# Changes to an antibody Fv modelled against a Chondromyces STAS/SEC14 protein

The target, a STAS/SEC14 domain-containing protein from Chondromyces (possibly one domain of it): MFLIKVDRIRALVLCTLWGRIELDEMRRFDTEFGDALTCLQGRNIRINADFRGLKPVAPQIAEILRRRQEHALDCGATKIAEVADSEVLSLQLTRIARESGADRITRRFPTDLAARVWLLDDQA

The starting Fv, with heavy (HC) and light (LC) variable domains: VH: EVQLQQSGAELVRPGALVKLSCKASGFPLTVPAVHWVKQRPEQGLELIGWINPGNGETIYDPKFQDKASITADTSSNTAYLQLSSLTSEDTAVYYCARGKRRRPDYWGQGTTLTVSS VL: DIKMTQSPSSMSASLGESVTITCKASRDVNNNISWYQQKPWKSPKTLIYYATRFQDGVPSRFSGSGSGQDYSLTISSLESDDTATYYCLQSYEELMTFGSGTKLELK

This is the structural model for those sequences.
């Protein structure tokens, strides 16, 4: 299952993935997430990816995530926050971020509140 | 082949107005940003601002807000920098750059502007 | 505004040496740093973006490192062609700022 919301004022993409996600559902996510990035292209894009309750993903799913992380970099993402509650999934996400090159701008948080504070703390 | 071709050198008097151009070839000028960068003689690089040619949105450094106007014409694949009320402080090389990944990543050759009485 | 403090302002080094140029941001820029090379009488060229990623065609003797507020460009095995001024850029804010530049001369 997935949900995507776009906050155009903050150039913020909020996505949530949970449960066992199959390839056909992930292809729909891929299209919608890609459209959100294109819509915000050139902006200071911030991404909140909530993976709480997501099961470890198959290789084809991981490749879609890797490609969309590269796309996010190409569109101008400056911060990616991941919320995760599983050690196994967290290891997968770490490897995916390293392979895409997004690891340099990605941080992982145990709670949505901590992630949101970090994503929006650009005024000091 | 990707190319940003900038207009030729300008010699102008103080108080004048000038419009510099940056023509893209080998890619459509709908890529996320076109940046304009100023470099005074023997000085560093200074961002003037940038435009998203697809929607016309612009961002300016505050010190250029009243000096510069950035526009783009996607039908001619050309971005423009207009500088007004010219002074000797405006004597510089002006670069345009493609902003893939939101930052300058491919640069034009530069246009020399000289403001002299 | 994020201020970028680049050092040194100039340096001399010999062929084959390794040199490091540093940039300090006035606050955490989350690896949104790029590095540019400008040779005399030429336009700037992108070397590195997102602190460590290579622009196409950049030799592997260039490398970027750092995190938070502190970033570095290292040039190993210097060649005569590396005579240039190097700039960092933060792209964390929509209003980006360059470092003041480091002029590298070979002896």
């Amino acid at each position: 299952m997935f949900l995507i919301k776009v906050d155009r004022i903050r150039a913020l993409v909020l996505c949530t993935l949970w449960g066992r996600i199959e390839l056909d559902e992930m292809r729909r996510f891929d299209t919608e997430f890609g459209d959100a990035l294109t819509c915000l292209q050139g902006r200071n894009i911030r991404i909140n990816a909530d993976f709480r309750g997501l099961k470890p993903v198959a290789p084809q799913i991981a490749e879609i995530l890797r490609r969309r992380q590269e796309h996010a970099l190409d569109c101008g993402a400056t911060k990616i926050a991941e919320v995760a509650d599983s050690e196994v999934l967290s290891l997968q996400l770490t490897r995916i971020a390293r392979e895409s090159g997004a690891d340099r701008i990605t941080r992982r948080f145990p709670t949505d509140l901590a992630a949101r504070v970090w994503l929006l703390d650009d005024q000091a | 082949e990707v190319q940003l071709q900038q207009s030729g050198a300008e010699l102008v008097r103080p108080g004048a107005l000038v419009k510099l151009s940056c023509k893209a070839s080998g890619f459509p000028l709908t890529v996320p940003a076109v940046h304009w960068v100023k470099q005074r003689p023997e000085q560093g690089l200074e961002l003037i601002g940038w435009i998203n040619p697809g929607n016309g949105e612009t961002i300016y450094d505050p010190k250029f807000q009243d000096k510069a106007s950035i526009t783009a014409d996607t039908s001619s694949n050309t971005a423009y920098l207009q500088l007004s009320s010219l002074t000797s402080e405006d004597t510089a090389v002006y670069y345009c750059a493609r902003g893939k990944r939101r930052r300058p990543d491919y640069w034009g050759q530069g246009t020399t502007l000289t403001v002299s009485s | 505004d994020i201020k970028m403090t680049q050092s040194p302002s100039s340096m001399s080094a010999s062929l084959g040496e390794s040199v490091t140029i540093t940039c300090k941001a006035s606050r955490d820029v989350n690896n949104n740093i790029s590095w540019y090379q400008q040779k005399p009488w030429k336009s700037p060229k992108t070397l590195i973006y997102y602190a460590t990623r290579f622009q196409d065609g950049v030799p592997s003797r260039f490398s970027g490192s750092g995190s938070g507020q502190d970033y570095s460009l290292t040039i190993s095995s210097l060649e005569s062609d590396d005579t240039a001024t190097y700039y960092c850029l933060q792209s964390y804010e929509e209003l980006m700022t360059f470092g003041s530049g480091t002029k590298l001369e070979l002896k």

The site spanned the target's Gln41–Asn44 loop, helical Leu73 and Asp74, nearby Thr78 and Lys79, and Arg104, Ile105 and Asp122. HC faced Gly42, Leu73 and Asp74, while LC reached from Arg43 across Thr78 to Arg104. Numbering is sequential along each chain, and residues without an HC or LC label are the target's.

All structures and binding outcomes here were computed, and none was measured. Each step changed the template, the best design up to that point.

Step 1. With LC p.Thr52Arg/p.Tyr92Ile, predicted affinity was far lower, and no reliable pose emerged. LC Tyr92 had rested against Thr78, Lys79 and Asp122, hydrogen-bonding to Lys79 and, through its backbone, to Asn44. Isoleucine lacks that reach and hydroxyl, while the new arginine brought positive charge near Arg104. Either change could have been responsible.

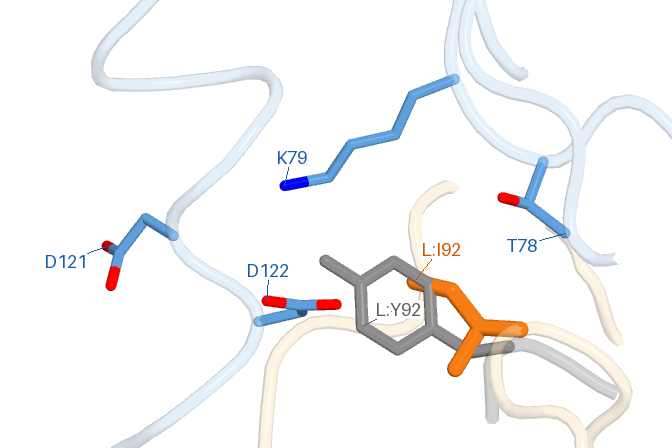
LC p.Tyr92Ile on the template's pose near Thr78, Lys79 and Asp122, with the old side chain gray, the new one orange and target residues blue. The close-ups each come from a single predicted structure, whose polar contacts are dashed; the description keeps to bonds found in a majority of the models.

Step 2. LC p.Asn30Gln/p.Glu94Leu was computed to be strongly unfavorable, leaving the binding mode unresolved. LC Asn30 had hydrogen-bonded to the backbones of Thr78 and Ile105, and LC Glu94 had formed a salt bridge with Arg43. Glutamine's extra methylene may have misplaced the amide, and leucine cannot pair with a charge.

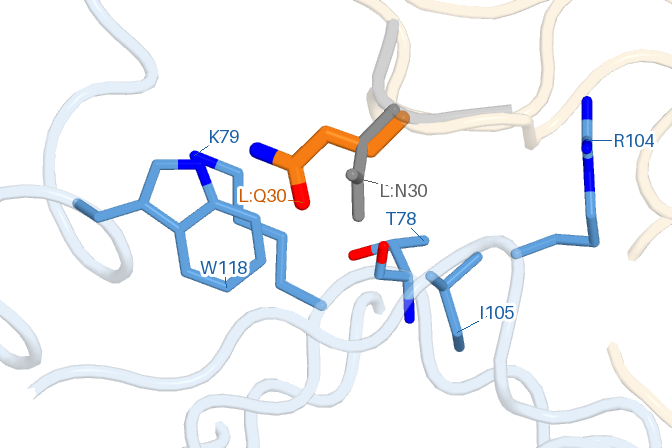
LC p.Asn30Gln on the template's pose, with Thr78, Ile105 and Trp118.

Step 3. LC p.Arg53Lys/p.Tyr92Glu was expected to hurt badly, and the complex could not be placed with confidence. LC Arg53 had lain against Gly101, and lysine kept its charge. Glutamate at LC 92 removed the ring and put an acid near Asp122, a plausible cost that this pair did not isolate.

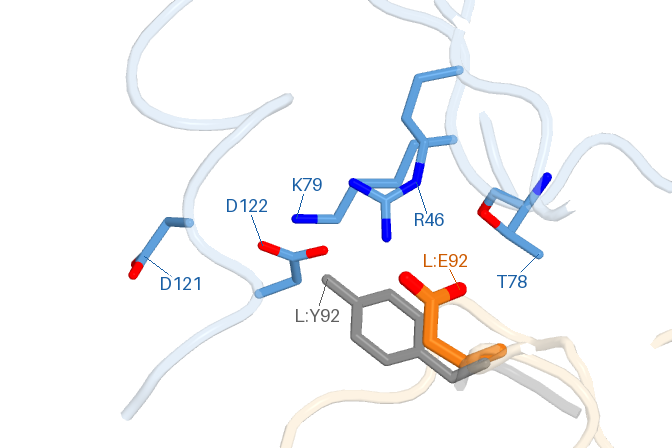
LC p.Tyr92Glu on the template's pose, with Arg46, Lys79 and Asp122.

Step 4. HC p.Arg102Tyr alone made predicted affinity much lower, with no dependable pose. This CDR-H3 arginine had lain against Gly42. A flexible chain tipped with hydrogen-bond donors probably suited the target's exposed loop backbone better than a rigid ring.

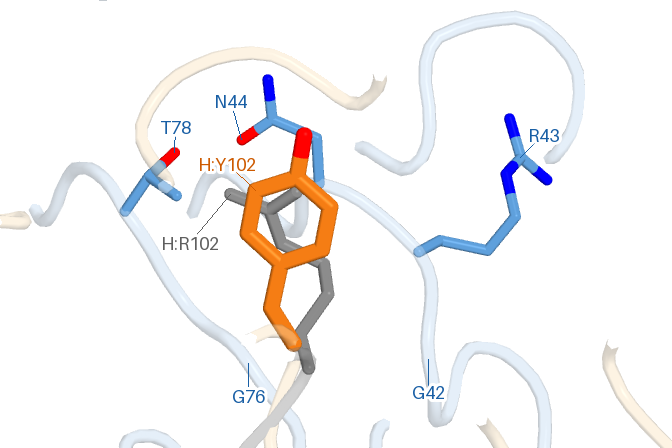
HC p.Arg102Tyr on the template's pose, with Gly42, Asn44 and Gly76.

Step 5. LC p.Glu94Gln was computed to be very unfavorable, and its docking was uncertain. LC Glu94 had paired with Arg43 and hydrogen-bonded to the Asn44 backbone. Glutamine has nearly the same shape but is neutral, which suggested that the charge itself mattered.

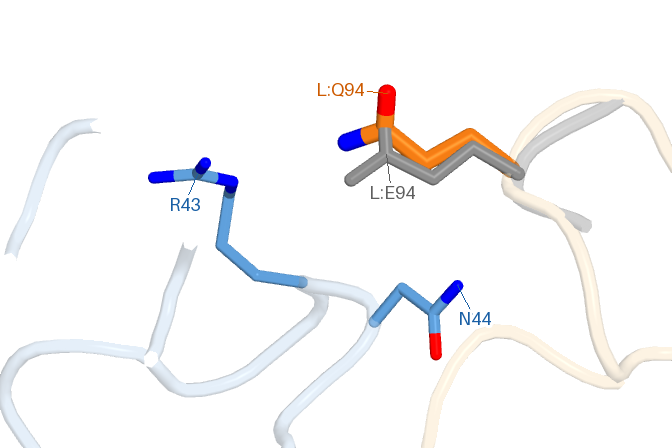
LC p.Glu94Gln on the template's pose, beside Arg43 and Asn44.

Step 6. For HC p.Arg103Lys, predicted affinity was again far lower, without a trustworthy pose. HC Arg103 had made no lasting contact with the target, so the contacts offered no explanation. It may have helped shape CDR-H3.

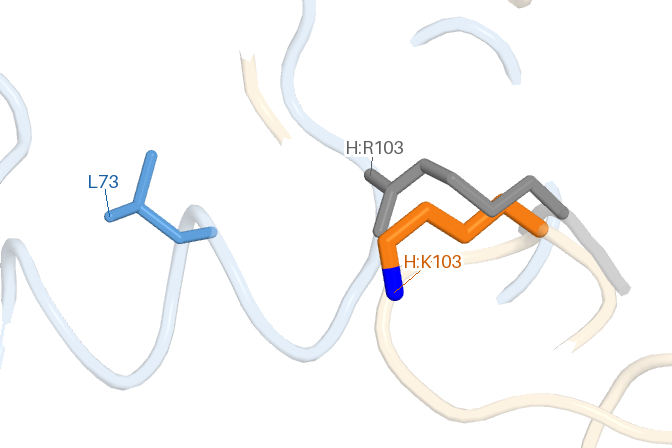
HC p.Arg103Lys on the template's pose, near Leu73.

Step 7. HC p.Lys100Ile was expected to hurt severely and yielded no settled complex. HC Lys100 had only grazed Asp74, too little to explain the loss. Its charge may have complemented that acid from a distance, or branched isoleucine may have disturbed the loop.

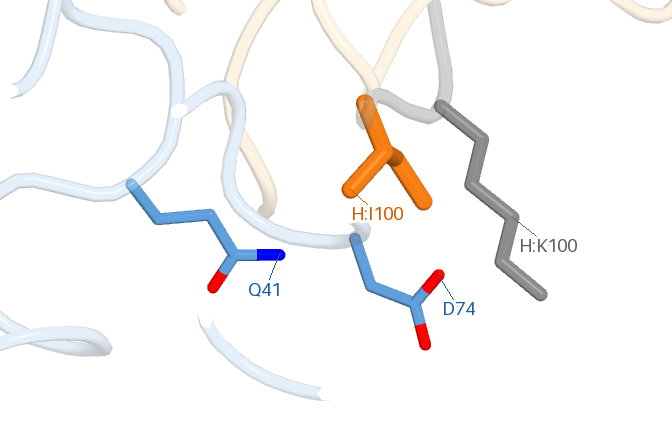
HC p.Lys100Ile on the template's pose, with Gln41 and Asp74.

Step 8. HC p.Lys100Ile with LC p.Glu94Leu was computed to be heavily unfavorable, with the pose again in doubt. Hydrophobic side chains replaced the charges facing Asp74 and Arg43. Since the HC change had been costly by itself, this step said little about the leucine.

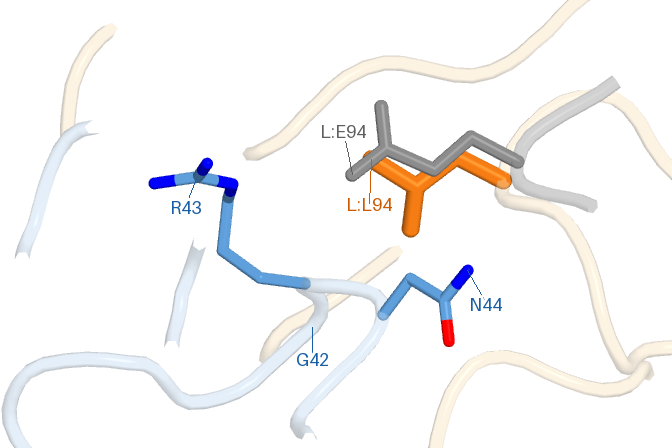
LC p.Glu94Leu on the template's pose, with Gly42, Arg43 and Asn44.

Step 9. Predicted affinity after LC p.Tyr92Val was far lower, and no convincing pose remained. Valine was probably too short to cover Thr78, Lys79 and Asp122, and its side chain cannot hydrogen-bond. This template appeared to depend on the tyrosine.

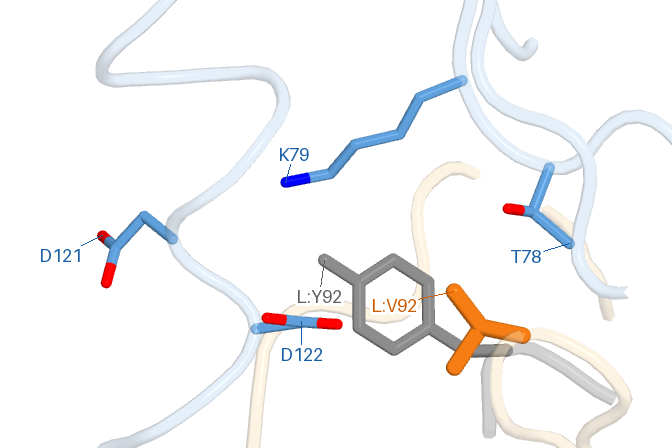
LC p.Tyr92Val on the template's pose, with Thr78, Lys79 and Asp122.

Step 10. HC p.Asn52His/p.Arg102Ser was expected to hurt greatly, and the arrangement was undetermined. HC Asn52 had only brushed Gln41. Serine lacks the length and charge of HC Arg102 beside Gly42, so the loss echoed step 4, although histidine may have contributed. The starting design remained the template.

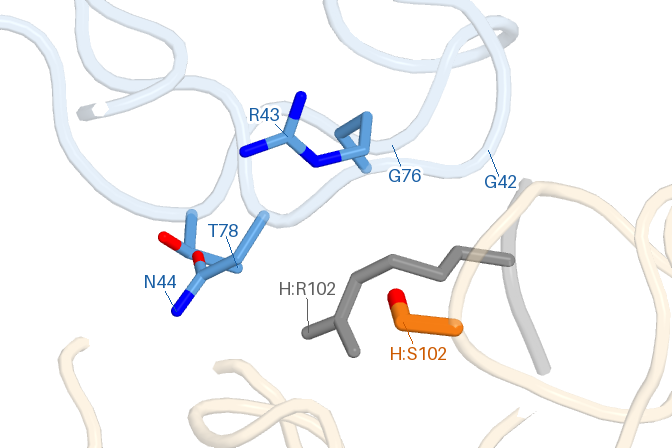
HC p.Arg102Ser on the template's pose, with Gly42, Asn44 and Gly76.

Step 11. LC p.Asn32Phe was computed to be favorable and became the template. The CDR-L1 asparagine had touched Thr78 and hydrogen-bonded to its backbone, whereas phenylalanine packed against both Thr78 and Ile105, whose nonpolar surfaces suit a ring. The pose shifted. LC Asn30 lost its bonds to the Thr78 and Ile105 backbones, while HC Asn52, Asn55 and Arg102 gained bonds to the backbones of Thr38, Cys39 and Gly42, respectively. The benefit may have come from this reseating as well as from the ring.

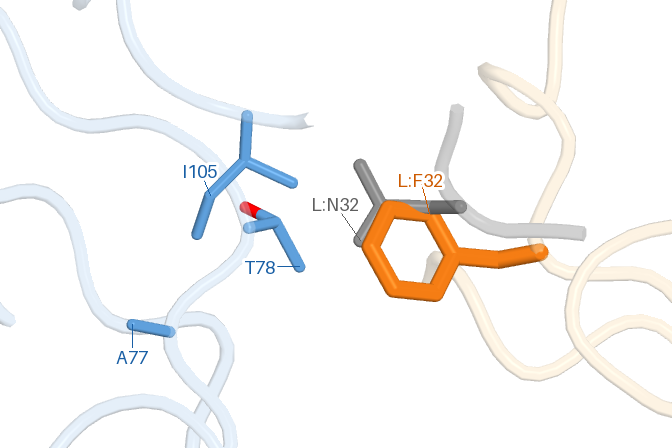
LC p.Asn32Phe with Ala77, Thr78 and Ile105.

Step 12. With HC p.Pro32Tyr/p.Gly99Met, predicted affinity was much higher, and both changes were carried forward. HC Pro32 had scarcely met Gln41, but the tyrosine hydrogen-bonded to it through its backbone, perhaps using the amide hydrogen that proline lacks. HC Met99 just reached Asp74, where glycine had made no steady contact. Bonds from the HC Val31 backbone to Gln41 and from HC Arg102 to Gly42 disappeared. These modest exchanges hardly explained so large a gain, and neither change could be credited alone.

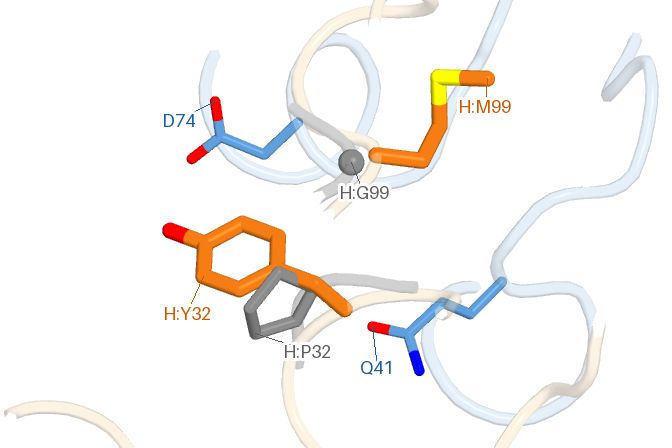
HC p.Pro32Tyr/p.Gly99Met with Gln41 and Asp74.

Step 13. HC p.Val31Lys/p.Gly54Tyr was expected to help, and the pair entered the template. HC Lys31 skimmed Gln41 just as valine had. In CDR-H2, HC Tyr54 lay against Thr38 and Cys39, covering helix surface that glycine had left untouched. That packing was the likelier source of the gain, though it was not tested separately.

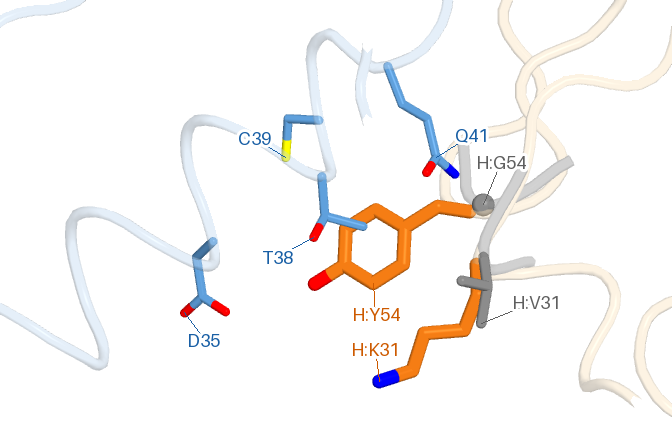
HC p.Val31Lys/p.Gly54Tyr with Asp35, Thr38, Cys39 and Gln41.

Step 14. HC p.Glu57Asp with LC p.Ile33Leu left predicted affinity about the same, and the template stood. The shorter acid kept the salt bridge to Arg8, suggesting some freedom in length there. Neither residue at LC 33 engaged the target. HC Arg102 gained contact with Asn44, to no evident benefit.

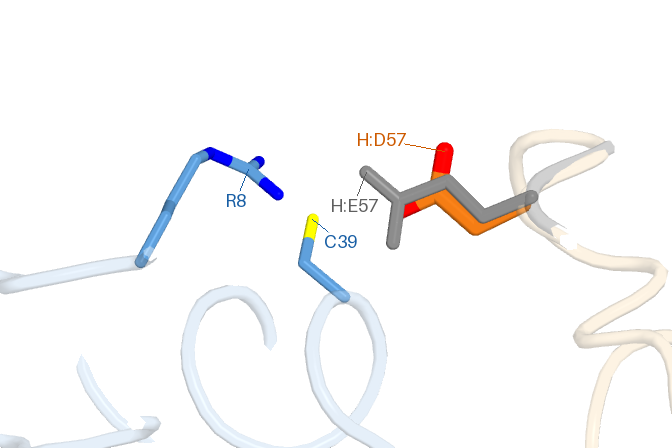
HC p.Glu57Asp with Arg8 and Cys39.

Step 15. LC p.Thr52Asp was computed to be neutral and was not kept. Threonine had no stable contact in this template, whereas aspartate formed a salt bridge with Arg104. An exposed ion pair may barely repay the cost of stripping water from both charges.

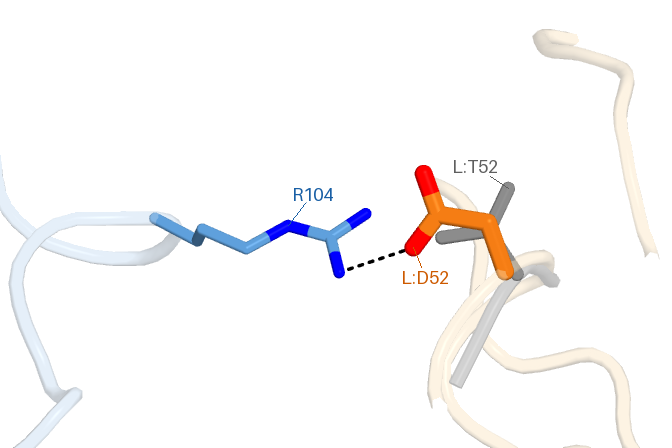
LC p.Thr52Asp beside Arg104.

Step 16. LC p.Asn30Arg/p.Tyr92Val was expected to make little difference, so the template stayed. LC Tyr92 had by now been hydrogen-bonding to Arg46 and Asp122, but valine only brushed Asn44 and Thr78. LC Arg30, replacing an asparagine no longer in steady contact, packed against Lys79 and Ala124 and bonded to the Ala124 backbone, despite sharing the lysine's charge. The contrast with step 9 suggested that either the arginine compensated or the improved template relied less on LC Tyr92.

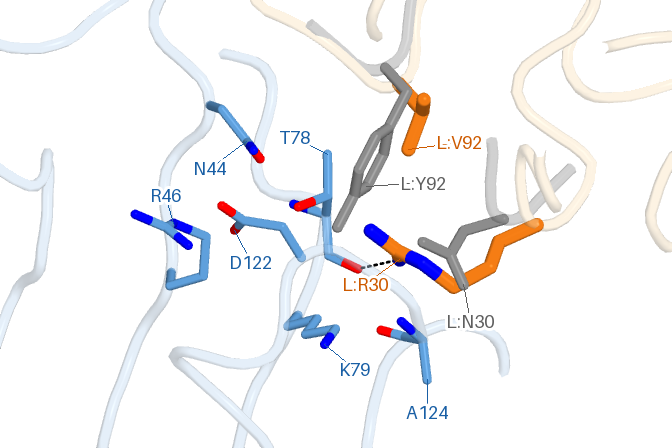
LC p.Asn30Arg/p.Tyr92Val with Arg46, Thr78, Lys79, Asp122 and Ala124.

Step 17. HC p.Asn52Val with LC p.Tyr92Phe gave far lower predicted affinity and was dropped. HC Asn52 had hydrogen-bonded to Gln41 and the backbones of Thr38 and Cys39, while valine kept only the packing against Gln41. Phenylalanine, lacking the hydroxyl, lost the bonds to Arg46 and Asp122 and made only glancing contact. Step 16 pointed toward HC Asn52 as the greater loss, but the two were not separated.

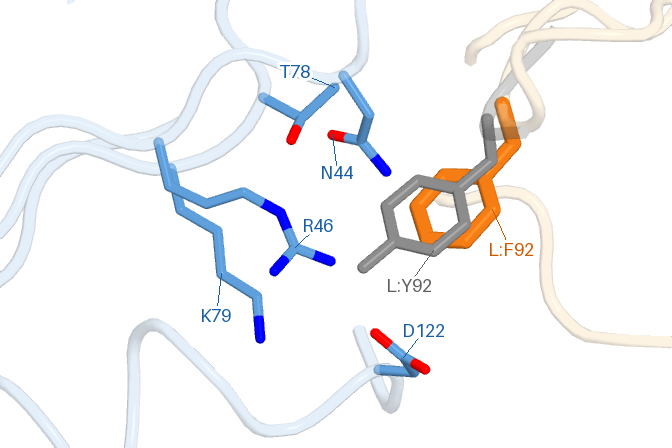
LC p.Tyr92Phe with Asn44, Arg46, Thr78 and Asp122.

The best design came from step 13 and carried HC p.Val31Lys/p.Pro32Tyr/p.Gly54Tyr/p.Gly99Met and LC p.Asn32Phe. Its predicted affinity was far higher than at the start, and its interface was confidently modelled.

Its sequence: VH: EVQLQQSGAELVRPGALVKLSCKASGFPLTKYAVHWVKQRPEQGLELIGWINPYNGETIYDPKFQDKASITADTSSNTAYLQLSSLTSEDTAVYYCARMKRRRPDYWGQGTTLTVSS VL: DIKMTQSPSSMSASLGESVTITCKASRDVNNFISWYQQKPWKSPKTLIYYATRFQDGVPSRFSGSGSGQDYSLTISSLESDDTATYYCLQSYEELMTFGSGTKLELK

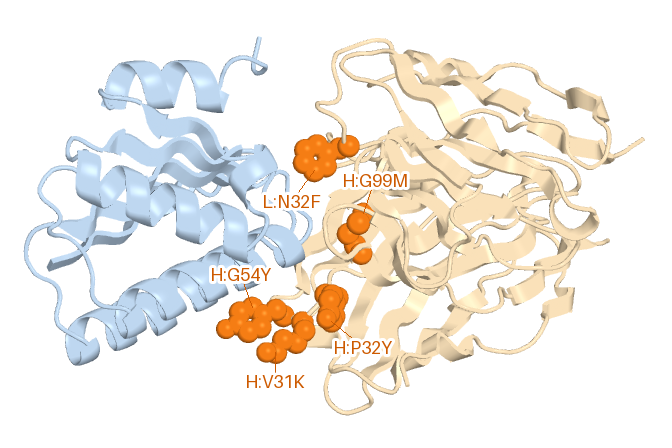
The final complex, with the target pale blue, the binder pale orange and changed side chains as orange spheres.

For this target, the predictions favored a polar core bordered by aromatic packing. On HC, that meant Asn52 and Asn55 bonding to backbone at Thr38–Cys39, Trp50 against Gly42 and Arg43, Arg101 pairing with Asp74, Arg102 bonding to the Arg43 and Gly76 backbones, and an acid at 57 facing Arg8. On LC, it meant Glu94 opposite Arg43 and Tyr92 reaching Arg46 and Asp122, although the tyrosine was replaceable in one combination. Rings suited LC 32 over Thr78 and probably HC 54 over Thr38 and Cys39, and HC Tyr32 with Met99 was favored as a pair.

The predictions argued against neutralizing LC Glu94, against giving up the polar groups of HC Asn52 and LC Tyr92 together, and against replacing HC Lys100, Arg102 or Arg103, though those CDR-H3 changes were tried only in the starting design. An extra salt bridge to Arg104 brought no computed gain.